Researcher: The target is an endonuclease domain-containing protein from Cytophagales, possibly just one domain: MPRHPYYAWLKPYARRLRNHSTPGEIRLWCEVLRARKFYGYQFNRQLSIGRYIADFACRKLSLVVELDGKSHQYKVEEDRIRDEFMQSLGYRVVRIAESEVMNNLDNVIRTLESYLPENKSE

The starting binder is a nanobody, numbered sequentially along its chain: EVQLAESGGGLVEPGGSLRLSCAASGRSFSDYTMGWGRQAPGKQRELVATINDYGITNYVDSVKGRFTISRDNAKNTVYLQMNSLKPEDTAVYYCNAVEFLSDPDYETSWGQGTQVTVSS

Predicted structure:
Amino acid sequence: MPRHPYYAWLKPYARRLRNHSTPGEIRLWCEVLRARKFYGYQFNRQLSIGRYIADFACRKLSLVVELDGKSHQYKVEEDRIRDEFMQSLGYRVVRIAESEVMNNLDNVIRTLESYLPENKSE
Amino acid sequence: EVQLAESGGGLVEPGGSLRLSCAASGRSFSDYTMGWGRQAPGKQRELVATINDYGITNYVDSVKGRFTISRDNAKNTVYLQMNSLKPEDTAVYYCNAVEFLSDPDYETSWGQGTQVTVSS
């Protein structure tokens, strides 16, 4: 019984699905953002904006949340160009270290709360 | 097609104030992200401030605390209150509108501009 004909047609499909989230992306999504958990705001995961894909975005807050694993000195200009593009459409870009999500989620939540409108207490 | 008409520019002394207005034509103004950009002589146009359809604002660092963007959806108008003006704020100021379509698509529109000159 050839098992590779079954796996062969799955390989391109599985390869397109391999772009799964990092542990930090999974944690932030599942514990904080999905299903309007963050103060009732609708966040979208892997949102296409022009030619870029945002890790998370909320249109109502004009907020893009990007998780970074570590410093990328040669990627600093690419990140600047991406951020300027997002800003040209009104988005605010917040970058959060993967390690902060995994180790200090409460601090991440407080950072995200600083982007909420001030009228939430009213 | 959205048409944008800026007004309120002029000559002002350093430390002075101006209020720019942008009138938009079109039925979907309340759904747009509105903004202001500026272009100084010999420089590229840069974004200055934005305000989305829910009233969330964003500013570039060079104007934070001095400029305030606001909108009046009933009048289809966006404003830029500019306080504590500096000579480096001298530029043509352009109104901007962004309409988000089906992801990933969007459209942008720019007005014709209004001159702001800050000098003694």

How does it sit?

Modeller: All structures and binding effects here are computed, with no experimental test behind them. In CDR2, the binder's Asn52 hydrogen-bonds to target Ser62 and the Lys60 backbone, while its Thr50, Tyr54, Ile56 and Asn58 rest against target Gly90, Lys60, Leu61 and Arg92, respectively. In CDR3, Val98, Phe100 and Tyr106 surround the target's helical Leu89, and Pro104 lies along target residues 48 to 50. Framework Leu47 meets target Gln87.

Researcher: What do the CDR3 mutations V98I, F100W and P104A do?

Modeller: Predicted affinity is higher, so this variant becomes the reference. Ile98 still meets target Leu89, and Trp100 keeps phenylalanine's partners, target Arg59, Leu89 and Tyr91. Ala104 gives up proline's packing and backbone hydrogen bond to target Gly50. Elsewhere, binder Asp103 gains a hydrogen bond to target Asn44 and binder Leu47 reaches target Ser88, while binder Tyr106 loses target Phe85. Larger side chains may cover Leu89 better, but no mutation is isolated.

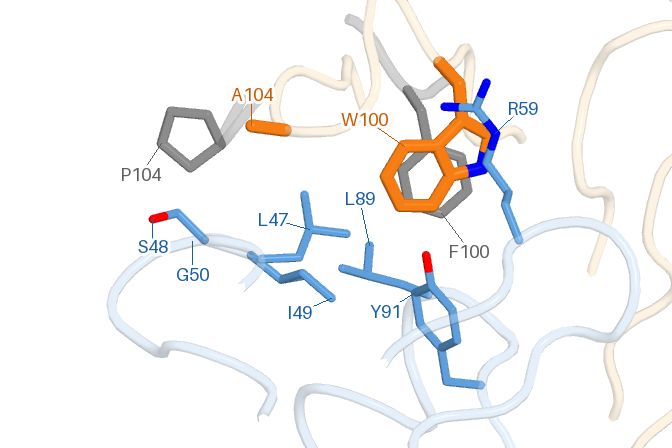
F100W and P104A near target Gly50, Arg59, Leu89 and Tyr91, with old side chains gray, new ones orange and target residues blue. Throughout, dashed lines are the polar contacts of just the one model drawn; the text counts only contacts that most of the models share.

Researcher: How about T57Y with A104L?

Modeller: The predicted effect is negative. Leu104 settles against target Leu47, which alanine only grazed, while Tyr57 in CDR2 loses threonine's faint contact with target Arg92. These small changes don't explain the decline.

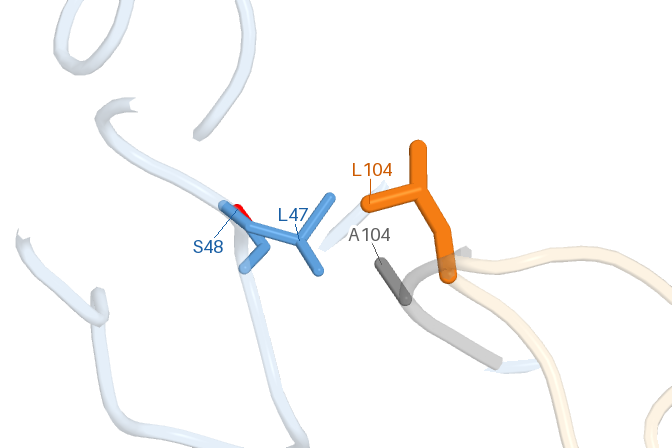
A104L beside target Leu47 and Ser48.

Researcher: And Y54D, A104N and Y106N?

Modeller: By the model, that variant is much less likely to bind, and its placement is uncertain. The reference's Tyr54 lies against target Lys60 and its Tyr106 against target Leu89. Small polar replacements probably sacrifice that nonpolar cover, even though aspartate complements lysine's charge.

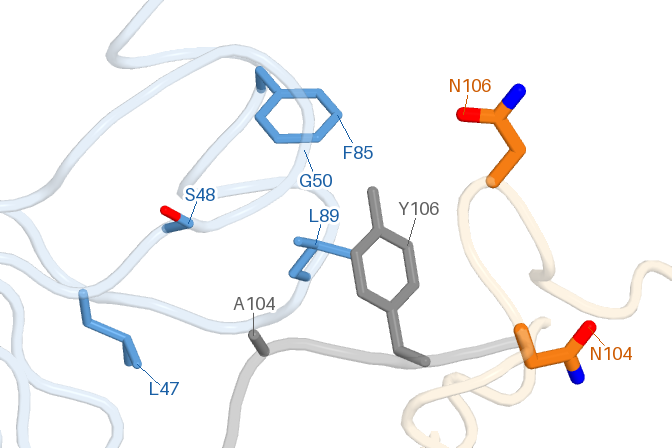
Y106N and A104N, overlaid on the reference pose, near target Leu47, Phe85 and Leu89.

Researcher: What happens with N52I, W100D and D103H?

Modeller: They are expected to hurt badly, and no reliable arrangement emerges. Isoleucine cannot make Asn52's side-chain hydrogen bonds around target Ser62, aspartate puts charge where Trp100 covered target Leu89 and Tyr91, and histidine may disrupt Asp103's bond to target Asn44. Any could contribute.

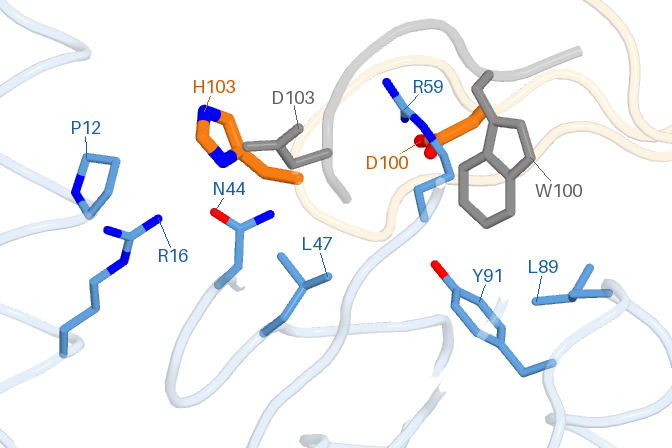
D103H and W100D, overlaid on the reference pose, near target Asn44, Arg59, Leu89 and Tyr91.

Researcher: What about Y106L and T108D, both in CDR3?

Modeller: Predicted affinity is far lower, with no dependable pose. Leucine may cover target Leu89 less well than Tyr106 does. Thr108 had no lasting contact to lose, so any harm there might come from the added charge.

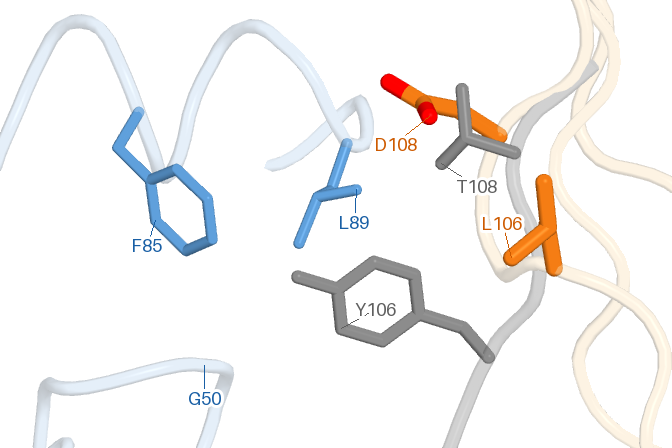
Y106L and T108D, overlaid on the reference pose, with target Gly50, Phe85 and Leu89.

Researcher: And T50Y, Y54W and T57D in CDR2?

Modeller: The predicted effect is strongly negative, and the model cannot settle on a complex. Thr50 sits against target Gly90, where a tyrosine may not fit. Tryptophan also adds bulk by target Lys60, and aspartate adds charge near target Arg92, so the cause stays open.

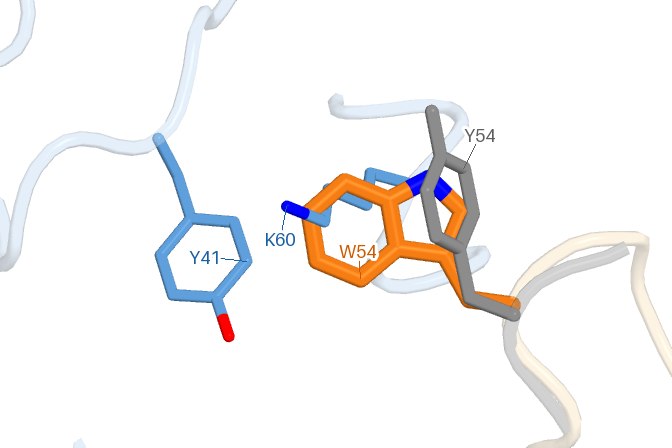
Y54W, overlaid on the reference pose, near target Tyr41 and Lys60.

Researcher: How does I56V fare alongside A104L?

Modeller: The pair is expected to hurt greatly, leaving the binder's position unclear. Valine shortens the side chain that reaches target Leu61 and Pro117. A104L accompanied a milder decline earlier, which casts suspicion on I56V without isolating it.

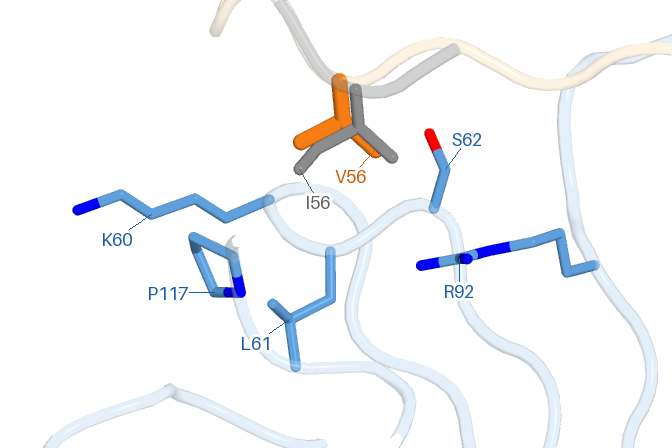
I56V among target Leu61, Arg92 and Pro117.

Researcher: What of Y54F, I56G and D103P?

Modeller: This variant is far less likely to bind, by the model. Phe54 still meets target Lys60, but Gly56 loses target Leu61 and Pro117. Pro103 drops the hydrogen bond to target Asn44 and only brushes target Leu47. The binder's own Leu47 also leaves target Gln87 and Ser88, suggesting a wider loosening.

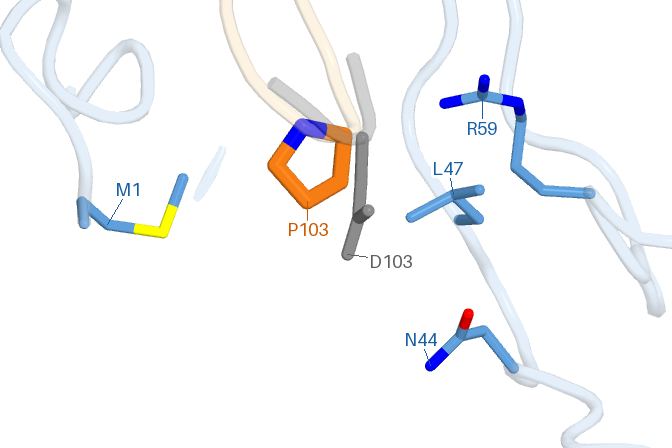
D103P near target Asn44, Leu47 and Arg59.

Researcher: And T50I, I98E and T108D?

Modeller: Predicted affinity falls sharply, and no pose is trustworthy. Glutamate replaces Ile98 against target Leu89, where burying a charge is probably costly. Ile50 by target Gly90, or the recurring Asp108, could share the blame.

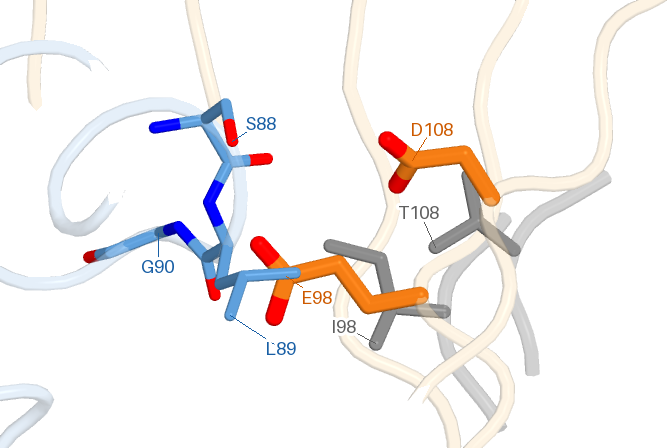
I98E and T108D, overlaid on the reference pose, near target Ser88, Leu89 and Gly90.

Researcher: What do Y54L and Y106W do?

Modeller: The predicted effect is positive, making this the new reference. Trp106 reaches target Ile49, Phe85 and Leu89, where tyrosine met only Leu89, so the broader ring seems to suit this hydrophobic patch. Leu54 stays against target Lys60, and binder Asp53 gains a salt bridge to that lysine. Either mutation could be responsible.

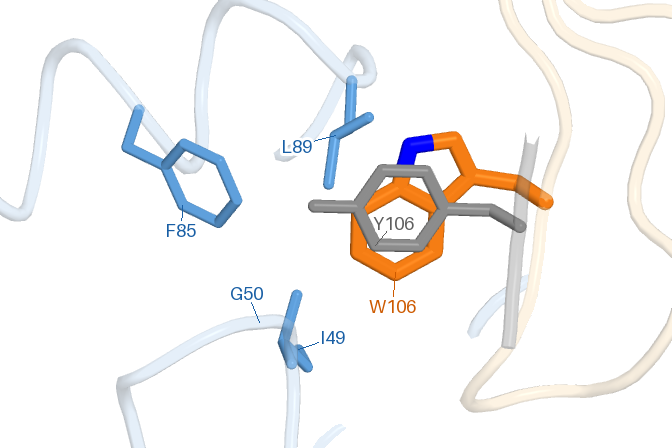
Y106W beside target Ile49, Phe85 and Leu89.

Researcher: How about N52W with W100Q?

Modeller: By the model, binding becomes much less likely, with no convincing pose. Tryptophan is probably too bulky for Asn52's hydrogen-bonding spot at target Lys60 and Ser62, and glutamine removes the ring covering target Arg59, Leu89 and Tyr91.

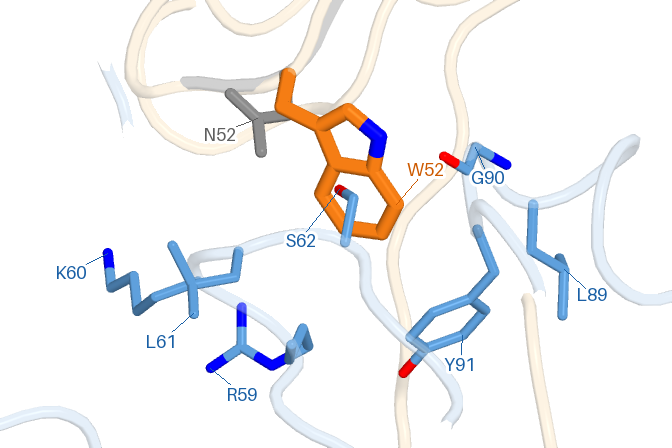
N52W, overlaid on the reference pose, near target Lys60, Leu61 and Ser62.

Researcher: And D53N, L54A and W106Y?

Modeller: Together they are expected to hurt severely. Neutral Asn53 loses the salt bridge to target Lys60, and Ala54 hardly reaches that lysine. Tyr106 keeps target Leu89 but loses Ile49 and Phe85, while binder Ile56 slips off target Pro117. Both loops apparently lose their grip.

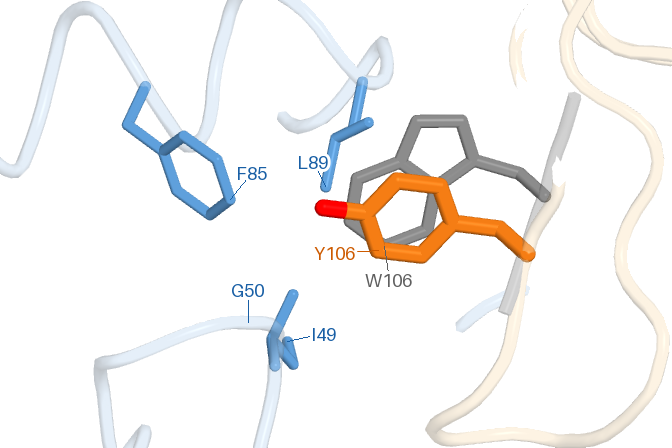
W106Y beside target Ile49, Phe85 and Leu89.

Researcher: What happens with D53E, N96F and T108R?

Modeller: Predicted affinity rises, and this variant takes over as reference. Glu53, longer than aspartate, forms salt bridges with both target Arg59 and Lys60. Arg108 hydrogen-bonds to the side chain and backbone of target Ser88, where threonine had no stable contact. Phe96, like the asparagine before it, only skims Ser88. Binder Asn58 and Tyr59 also gain contacts with target Gln87. The added polar bonds plausibly explain the gain, though the mutations came together.

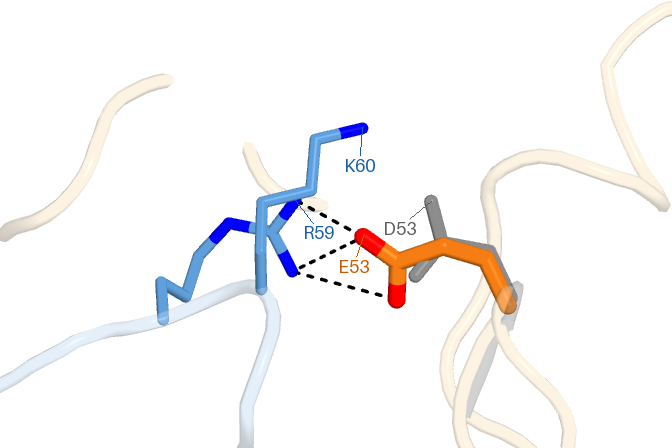
D53E beside target Arg59 and Lys60.

Researcher: What about T33E, W100I and A104T?

Modeller: The predicted effect is heavily negative, and the binder cannot be placed with confidence. Ile100 is hydrophobic but may be too small to span target Arg59, Leu89 and Tyr91. Glu33 in CDR1 also brings charge near that leucine, and Thr104 enlarges a residue that scarcely contacted the target.

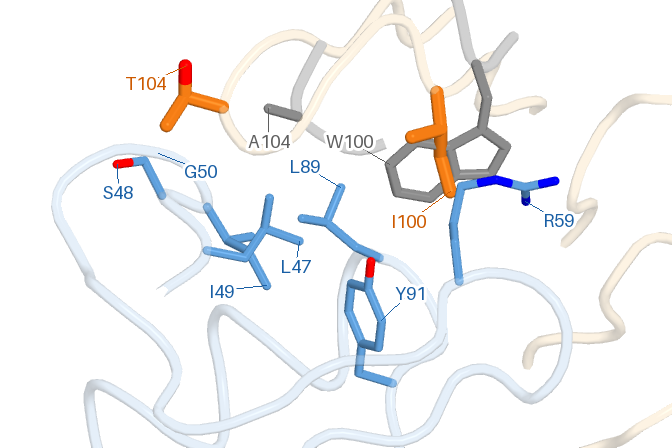
W100I and A104T, overlaid on the reference pose, near target Leu47, Arg59, Leu89 and Tyr91.

Researcher: And N52M with D103V?

Modeller: Predicted affinity is much lower. Met52 rests against target Ser62 without asparagine's hydrogen bonds, and Val103 loses the bond to target Asn44. Binder Asn58 and Tyr59 also let go of target Gln87. Nonpolar contact seems a poor substitute for those bonds.

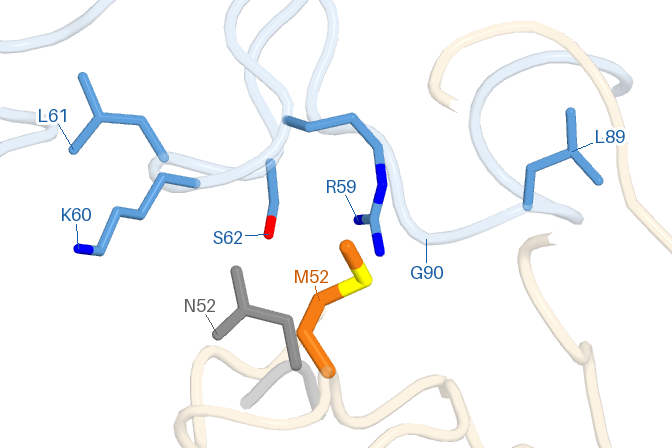
N52M near target Lys60, Leu61 and Ser62.

Researcher: Which design comes out best overall?

Modeller: The one carrying D53E, Y54L, N96F, V98I, F100W, P104A, Y106W and T108R, with a confidently modelled interface and far higher predicted affinity than the start: EVQLAESGGGLVEPGGSLRLSCAASGRSFSDYTMGWGRQAPGKQRELVATINELGITNYVDSVKGRFTISRDNAKNTVYLQMNSLKPEDTAVYYCFAIEWLSDADWERSWGQGTQVTVSS

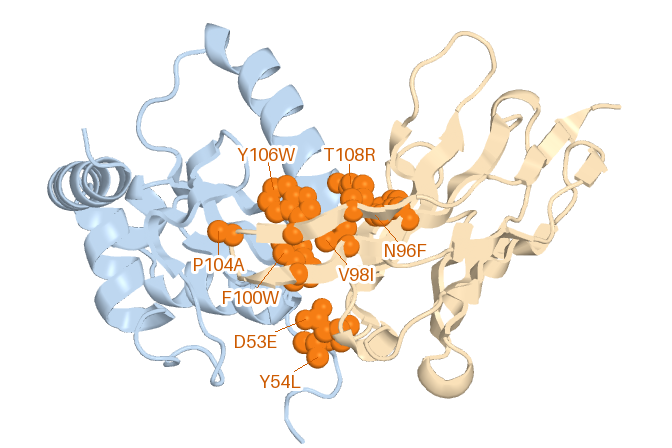
The final complex, target pale blue and binder pale orange, with side chains that differ from the start as orange spheres.

Researcher: So what does this target want from a binder?

Modeller: The predictions favor hydrophobic cover around target Leu89: isoleucine at binder position 98 and tryptophans at 100 and 106, the latter extending to target Ile49 and Phe85. They favor Glu53 facing target Arg59 and Lys60, Leu54 against that lysine, and Ile56 against target Leu61 and Pro117. Hydrogen bonds complete the interface, from binder Asn52, Asp103 and Arg108 to target Ser62, Asn44 and Ser88, respectively.

With the caution that every mutation came in a group, they argue against losing the rings at binder positions 100 and 106, shrinking 56, making 52 or 103 nonpolar, enlarging 50 or 104, and putting negative charge at 98 or 108.